Designing a nanobody against Angustibacter cysteine dioxygenase

The target is cysteine dioxygenase from Angustibacter, or possibly one domain of it: MTLIASRPTTDDGRRLLTTHELALVVRRVASEPRRWRPHVSRAADAHEVQLSGPVGVEVWLRNWLPAQQQSLHDDGALAAFAVVEGTLTEVRDDDVLGSWATVLQAPAVRVAERGLAYGLRNDHGRPAVTIHAYAPGLSSRLSADAAREGLSTTA

The starting binder is a nanobody (VHH) of 121 residues: DVQLQESGGGSVQAGGSLTLSCTASGLVFRINSMGWYRQAPGKERELIATILSNGLTVYKDSVQGRFIITRDNTGDNTKSTVTLQMNRLKPEDTAVYYCNTALRYKVEDTWGQGTRVTVSS

A model of the two together, with the target as the first chain:
């Protein structure tokens, strides 16, 4: 007899993706350079670019110039990312295992469950590029929260 | 866009306590981590405490047991207040304290303007 655990759902009852499924989204986008390579930039004002993704999944490309970093955080969502160019250092923190760092090179893929802290930094002297996926998407969540609170989303 | 506003800085004698507050405005708060950094004169900015979206906390060893980070998520999903209770303050805690959040759509963190804390002997 095989037991299948129930998957968590969103507040509106939609089924949440698993870490495995989110990693597959990231791997697919990473394996299709035509979707992301045009957005790669080494300019000083390089910025994040949102890419198309499956329903309920936000996908982003990030350009990492040398010395850029994102502090230890969680995303408030399931997250996965792939290093598609260059090298980054990932820092993780765990109540039991302590803190550790891992050097990630293309084509590394990582996942972060809701509530797990990680940070990324480019301390390797060369530009790097990552593709990130998040579930649920942020703008869908913000619209639902604003509607529930009765707030206007107009600036 | 998220804006962060710190308050509560000031001067205190060694052994004293201060409470810092950071209010985040904008629509993205109960689902983001928030943290405190400090920068002493002539030193690099350092992370001292983070509170995660699920309420778990991470502290730098030098402040563990003395500093307590908490978050108030009551009622209003468009605002969040994070508090840093600093106890048994030492002269080496003198610094400008910054609150911070890391947003998933940005590489670089979002920072407040800073609030100065001075601890006298």
């Amino acid at each position: 007899m095989t037991l299948i655990a129930s998957r968590p759902t969103t507040d509106d009852g939609r089924r949440l993706l698993t870490t495995h499924e989110l990693a597959l989204v990231v791997r697919r986008v990473a394996s299709e350079p035509r979707r992301w390579r045009p957005h790669v930039s080494r300019a000083a004002d390089a910025h994040e670019v949102q890419l198309s993704g499956p329903v309920g999944v936000e996908v982003w490309l990030r350009n990492w110039l040398p010395a850029q970093q994102q502090s230890l955080h969680d995303d408030g969502a399931l997250a996965a990312f792939a290093v598609v160019e260059g090298t980054l250092t990932e820092v993780r923190d765990d109540d039991v295992l302590g803190s550790w760092a891992t050097v990630l090179q293309a084509p590394a893929v990582r996942v972060a469950e809701r509530g797990l802290a990680y940070g990324l930094r480019n301390d390797h002297g060369r530009p790097a590029v990552t593709i990130h996926a998040y579930a649920p998407g942020l703008s869908s969540r913000l619209s639902a929260d604003a509607a529930r609170e009765g707030l206007s989303t107009t600036a | 866009d998220v804006q962060l506003q710190e308050s509560g800085g000031g001067s205190v004698q060694a052994g004293g306590s201060l409470t810092l507050s950071c209010t985040a405005s904008g629509l993205v708060f109960r689902i983001n981590s928030m943290g405190w950094y400090r920068q002493a004169p002539g030193k690099e900015r350092e992370l001292i405490a983070t509170i995660l979206s699920n309420g778990l906390t991470v502290y730098k060893d030098s402040v563990q047991g003395r500093f307590i980070i908490t978050r108030d998520n009551t009622g209003d999903n468009t605002k969040s207040t994070v508090t840093l209770q600093m106890n048994r303050l030492k002269p080496e805690d003198t610094a400008v304290y910054y609150c911070n959040t890391a947003l998933r759509y940005k590489v670089e963190d979002t920072w407040g303007q800073g609030t100065r804390v001075t601890v006298s002997s």

Residues are numbered sequentially along each chain, without an antibody numbering scheme. Every structure and binding outcome here comes from computation, and none from experiment.

The site includes target strands carrying E48, W60, R62, W64 and Q68 to Q70, a loop from S71 to D75, and helical residues L138, R141 and L142. The binder's CDR3 lies against the strands, CDR2 sits by target D74 and D93, and CDR1 reaches from target H73 to L142. We compare each variant with the reference, meaning the best design so far.

Would L103->D in CDR3 hurt how this binder sticks to the target?

Prediction: Yes, it is expected to hurt. Binder L103 hydrogen-bonds to target Q70 through its backbone. Aspartate has the same backbone, yet the variant cannot be placed with confidence. Leucine may help shape the loop, or a negative charge may be unwelcome near target D74 and D75.

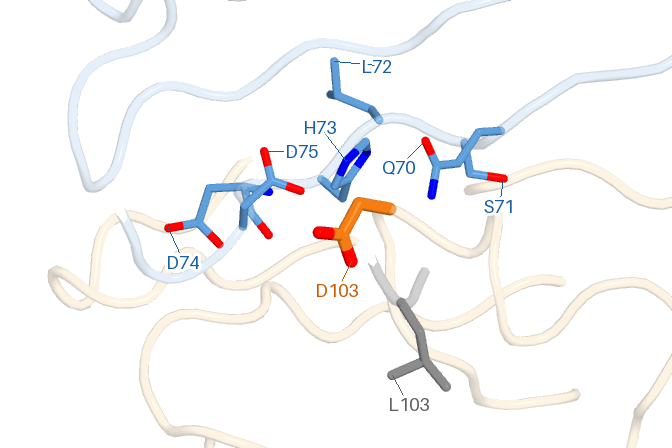
L103->D laid onto the reference pose, with the old side chain gray, the new one orange and target Q70 to D75 blue. Dashes in these pictures mark polar contacts in a single prediction; the text counts only contacts that most of the models share.

How does the S33->R variant, altered in CDR1, bind compared with the reference?

Prediction: It is computed to bind more weakly. The small binder S33 rests against target H73, and with arginine no reliable binding arrangement emerges. There is probably too little room for so long a side chain.

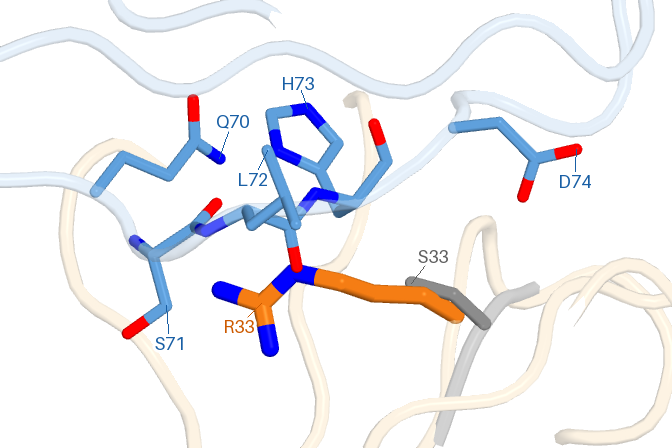
S33->R laid onto the reference pose, beside target Q70 to D74.

Would the L52->S variant, altered in CDR2, bind less well than the reference?

Prediction: Yes, less well in the model. Binder L52 lies against target D74 and A117. Serine is short and polar, so it likely cannot cover that surface, and the binder's placement becomes uncertain.

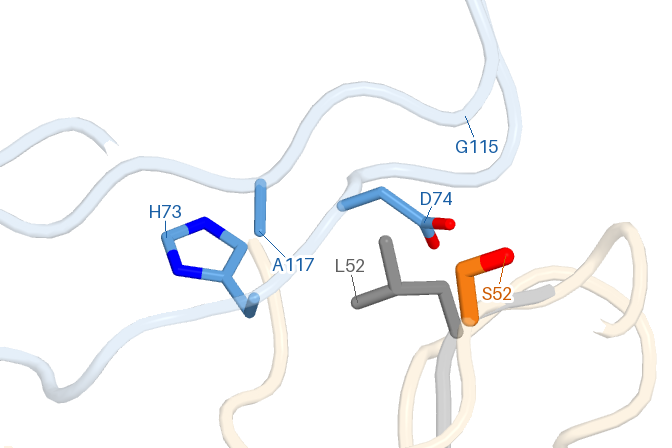
L52->S with target H73, D74, G115 and A117.

Would V107->Y in CDR3 weaken the binder's hold?

Prediction: Yes, a weaker hold is expected. Binder V107 nestles among target E48, R62, W64 and Q68, and its backbone hydrogen-bonds to E48. The tyrosine variant has no dependable pose, suggesting that the ring is too large for this niche.

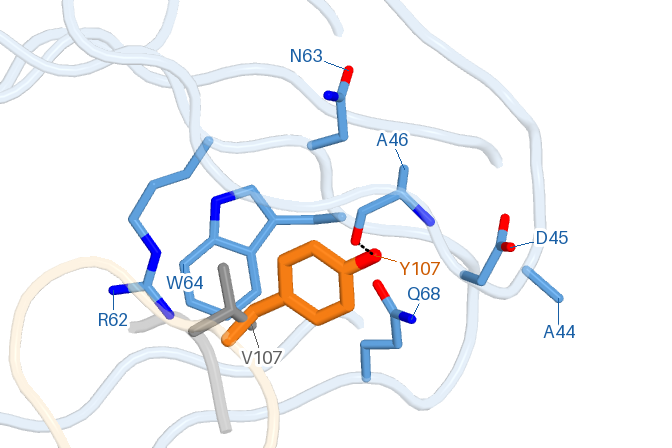
V107->Y with target A44 to A46, R62 to W64, and Q68.

How does the L52->A variant compare with the reference?

Prediction: It should bind more weakly. Alanine is nonpolar, yet like serine it leaves the complex poorly defined. Taken together, these replacements suggest that leucine's reach toward target D74 and A117 is what matters.

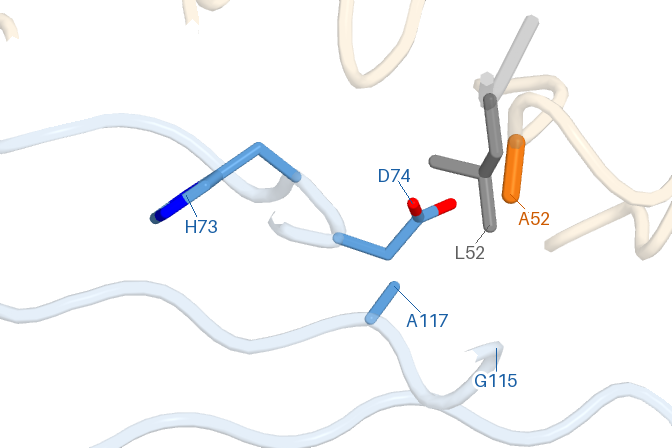
L52->A with target H73, D74, G115 and A117.

Would the L56->K variant, altered in CDR2, bind less well?

Prediction: No, it is expected to bind far better. Binder L56 only grazes target G115, whereas lysine forms salt bridges with target D93 and D95. A long, positive side chain suits this acidic patch. The gain apparently outweighs losing binder I31's contact with target L138 and binder N77's hydrogen bond to target E149. This variant becomes the reference.

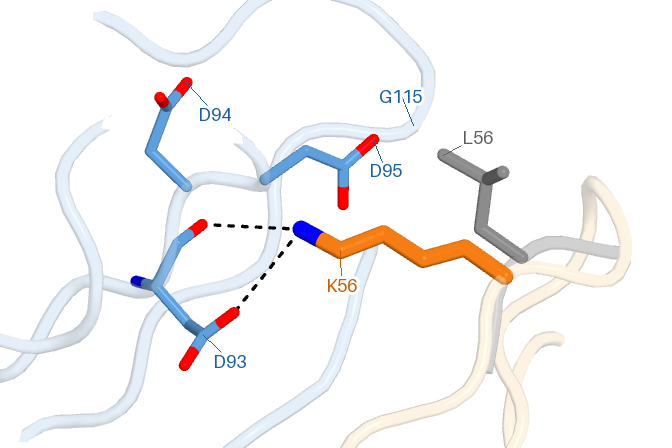
L56->K with target D93, D94, D95 and G115.

Would S33->I in CDR1 together with V58->G in CDR2 hurt binding?

Prediction: Yes, it is predicted to hurt badly. In the reference, binder S33 touches target H73, and binder V58 lies on target L72 and D93. The variant cannot be positioned reliably. Isoleucine may crowd the histidine, while glycine removes a packing side chain, but we cannot divide the blame.

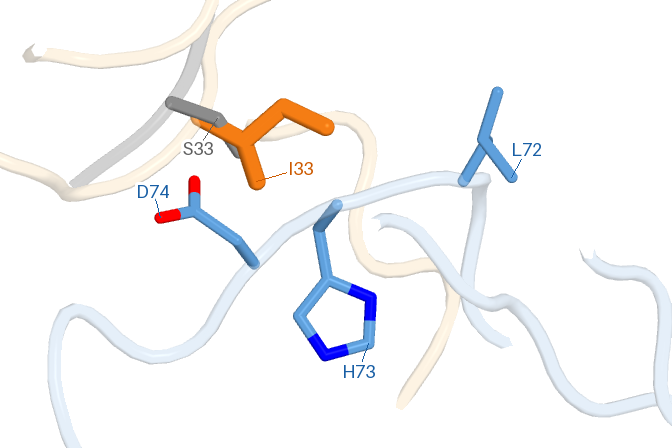
S33->I laid onto the reference pose, beside target L72, H73 and D74.

How does the L27->W variant, altered in CDR1, bind compared with the reference?

Prediction: Its computed binding is about the same. Binder L27 touches target L142, while tryptophan makes no lasting contact with the target. That hydrophobic contact therefore seems dispensable. The reference stays as it is.

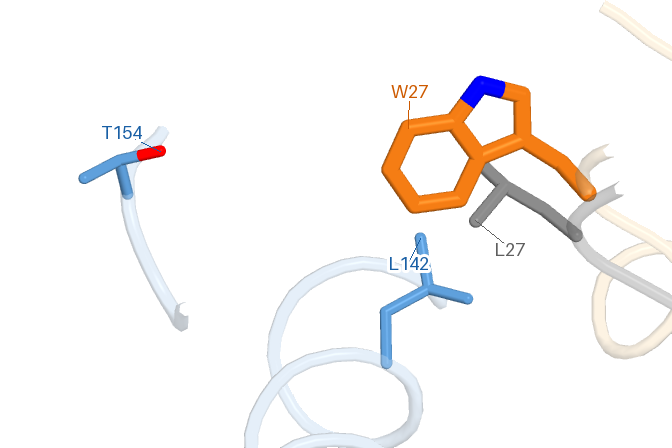
L27->W with target L142 and T154.

Would a variant with S53->N in CDR2 and K106->I in CDR3 bind less well?

Prediction: Yes, far less well in the model. Binder S53 hydrogen-bonds to target D74 through both side chain and backbone, and the backbone of binder K106 bonds to target Q70. No trustworthy pose remains after the change. Asparagine may spoil the close fit to D74, or branched isoleucine may distort CDR3, but neither is tested alone.

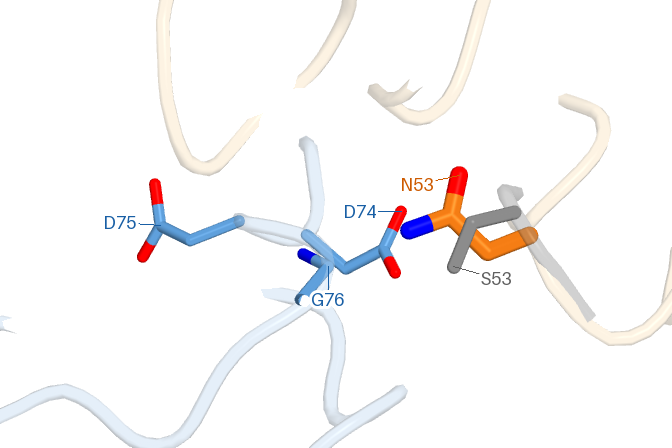
S53->N laid onto the reference pose, beside target D74, D75 and G76.

Would F29->M in CDR1 with D109->N in CDR3 hurt how the binder sticks?

Prediction: Yes, a large loss is expected. Binder F29 rests on target L142, whereas methionine only brushes L138 and L142. Binder N109 keeps aspartate's hydrogen bonds to target S71 but loses its close fit against Q70 and S71.

The effects spread. Binder N32, S33 and N54 gain contacts along target L72 to D74, while binder Y37 loses its bond to target S71 and binder A102 leaves target Q70 and H73. New contacts need not mean a better interface, and either replacement could be responsible.

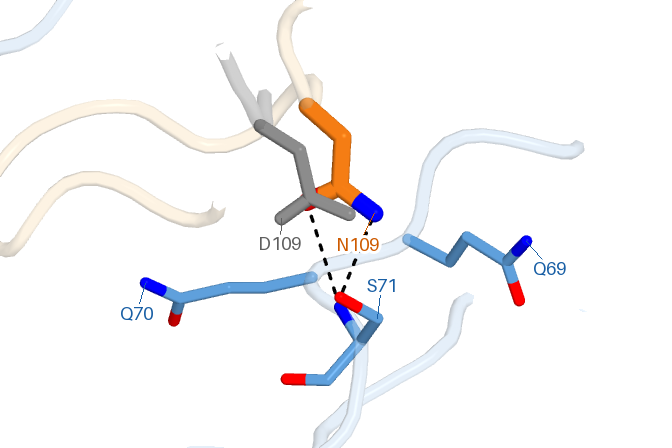
D109->N with target Q69, Q70 and S71.

How does the L27->S variant compare with the reference?

Prediction: It is modelled to bind more tightly. Like tryptophan, serine gives up the contact with target L142 and finds no steady substitute. Elsewhere, binder V107 gains a contact with target H47. The local contacts do not explain the improvement, though a small polar residue may suit an exposed position better than a bulky hydrophobic one. S27 joins K56 in the reference.

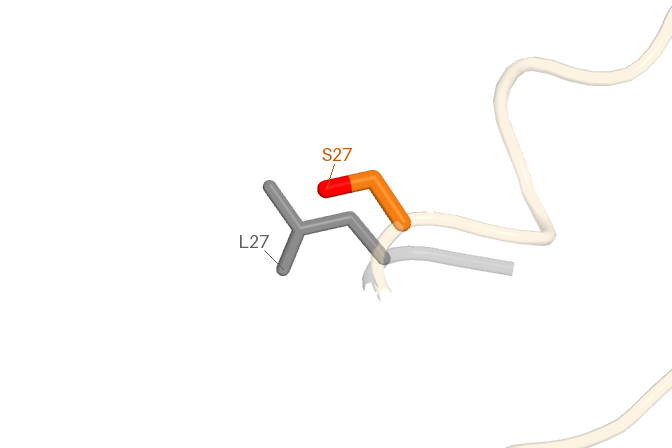
L27->S with the old binder laid onto the new pose and no target residue near enough to draw.

Would a variant with F29->I in CDR1 and V58->Y in CDR2 bind less well?

Prediction: Yes, it should bind far less well. Binder I29 still meets target L142, and binder Y58 keeps valine's contacts with target L72 and D93 while adding A117. These contacts do not account for the loss. Tyrosine's bulk might strain the fit, but the pair does not isolate it.

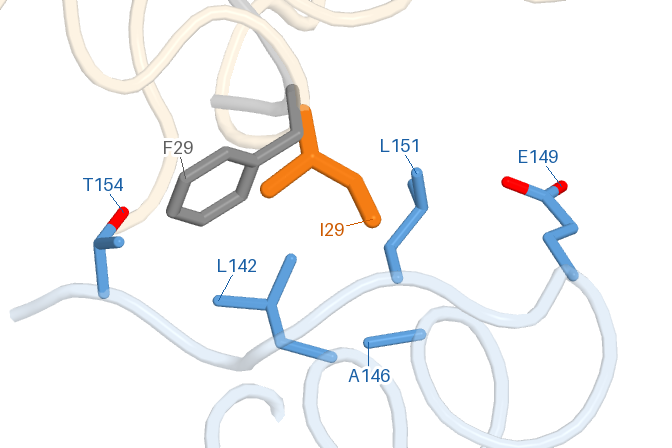
F29->I with target L142, A146, E149, L151 and T154.

Would F29->S in CDR1 with R104->P in CDR3 hurt binding?

Prediction: No, it is actually predicted to help. Binder S29 retains only a glancing contact with target L142. In the reference, binder R104 sits near target R141, positive beside positive. Proline removes that charge and settles against target L138. Next door, binder Y105 gains contacts with target E58 and Y134 and a backbone hydrogen bond to target R62, although binder Y37 loses its packing against target S71.

Relief of repulsion and a stiffer CDR3 are plausible reasons, but neither replacement can claim the credit alone. Both enter the reference.

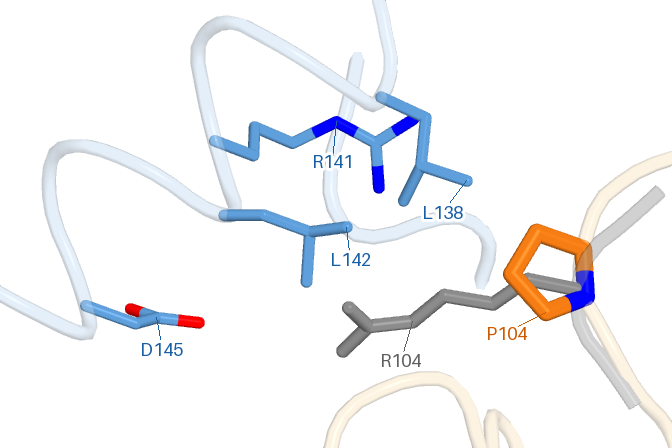
R104->P with target L138, R141, L142 and D145.

How does V107->Y fare when made in this updated reference?

Prediction: The variant is computed to bind far more weakly. Binder V107 now fits among target H47, E48, R62, W64 and Q68, with backbone hydrogen bonds to E48 and Q70. Tyrosine merely skims E48 and R62. Binder Y105 also loses target E58, while binder W111 picks up target Q69. In both backgrounds, the niche appears too tight for the ring.

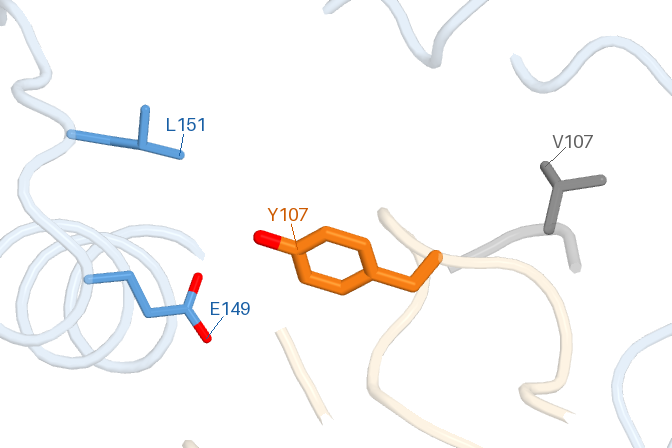
V107->Y with the old binder laid onto the new pose, showing target E149 and L151.

Would the D109->R variant, altered in CDR3, bind less well?

Prediction: Yes, much weaker binding is expected. Binder D109 hydrogen-bonds to the side chains and backbones of target Q69 and S71 and lies against Q70. With arginine, no convincing complex forms. Its longer side chain donates hydrogen bonds where aspartate accepts them, so it probably cannot sustain this network.

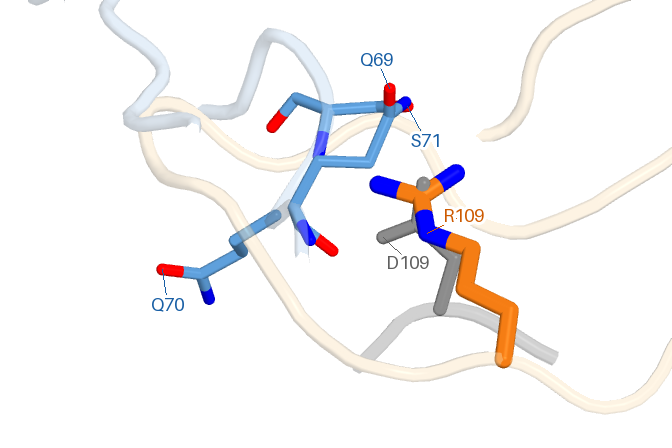
D109->R laid onto the reference pose, beside target Q69, Q70 and S71.

Would N32->D with S33->D, both in CDR1, weaken the binder's hold?

Prediction: Yes, the modelled loss is large. Binder N32 and S33 both lean on target H73, and S33 hydrogen-bonds to the backbone of target L72. The variant's position on the target is unresolved. Adjacent negative charges may be repelled by target D74 and D75, though their separate effects are unknown.

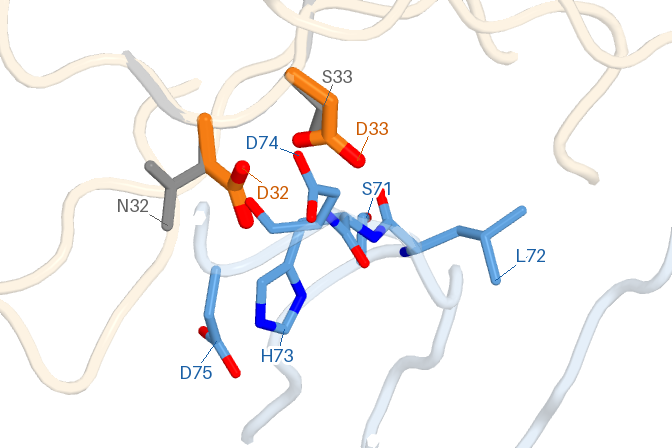
N32->D and S33->D laid onto the reference pose, beside target S71 to D75.

How does the K56->D variant, altered in CDR2, bind compared with the reference?

Prediction: It is expected to bind far more weakly. Binder K56 forms salt bridges with target D93 and D95 and hydrogen-bonds to the D93 backbone. Aspartate holds no stable contact, the binder shifts, and binder N32, S33 and V58 lose contacts with target H73, L72 and D93, respectively. Since lysine outperforms both leucine and aspartate, positive charge is likely what this patch rewards.

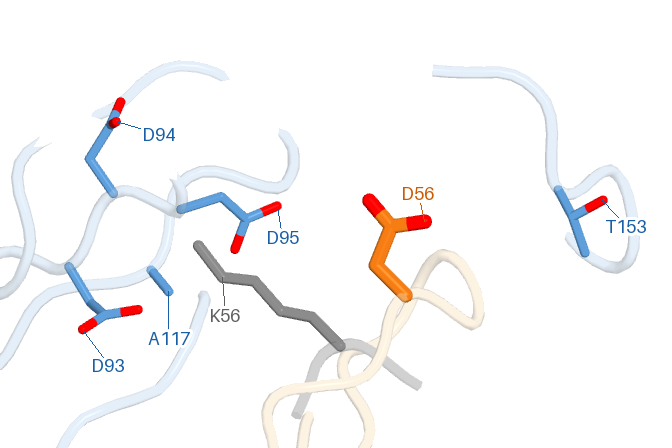
K56->D with target D93, D94, D95, A117 and T153.

The best design overall carries L27->S, F29->S, L56->K and R104->P. It has a confidently modelled interface and is predicted to bind far better than the starting nanobody.

Its sequence is: DVQLQESGGGSVQAGGSLTLSCTASGSVSRINSMGWYRQAPGKERELIATILSNGKTVYKDSVQGRFIITRDNTGDNTKSTVTLQMNRLKPEDTAVYYCNTALPYKVEDTWGQGTRVTVSS

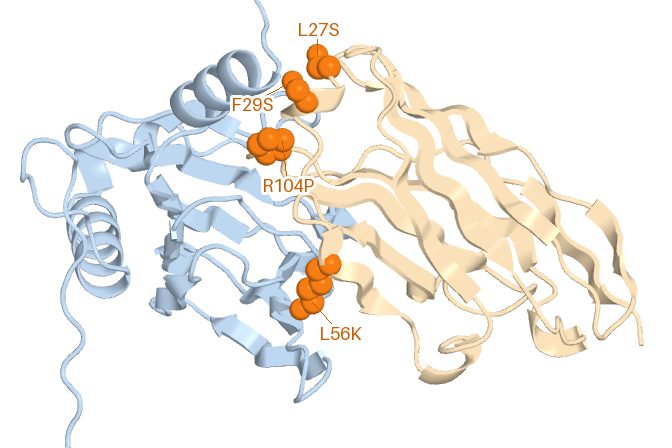
The whole final complex, with the target pale blue, the binder pale orange and the side chains that differ from the start as orange spheres.

So what does this target want from a binder? Most clearly, the predictions favor a long, positive side chain at binder position 56, facing target D93 and D95. Along the target loop from L72 to D74, they favor a full-sized leucine at binder position 52 and a small serine at 33. They also support keeping binder N32, S53 and V58, although that evidence comes only from paired replacements.

In CDR3, the predictions favor leucine at 103, a compact valine at 107 in the niche around target R62 and W64, and aspartate at 109 to hydrogen-bond with target Q69 and S71. Binder Y105 supplies broad aromatic packing, though it is never varied. Serine is favored at binder position 27, as is the combination of serine at 29 and proline at 104, so hydrophobic contact with target L142 appears optional.

The predictions argue against shrinking binder L52, putting tyrosine at 107 or arginine at 33 or 109, and introducing aspartate at 56, at 103, or at 32 and 33 together, where the target's own acidic residues lie nearby.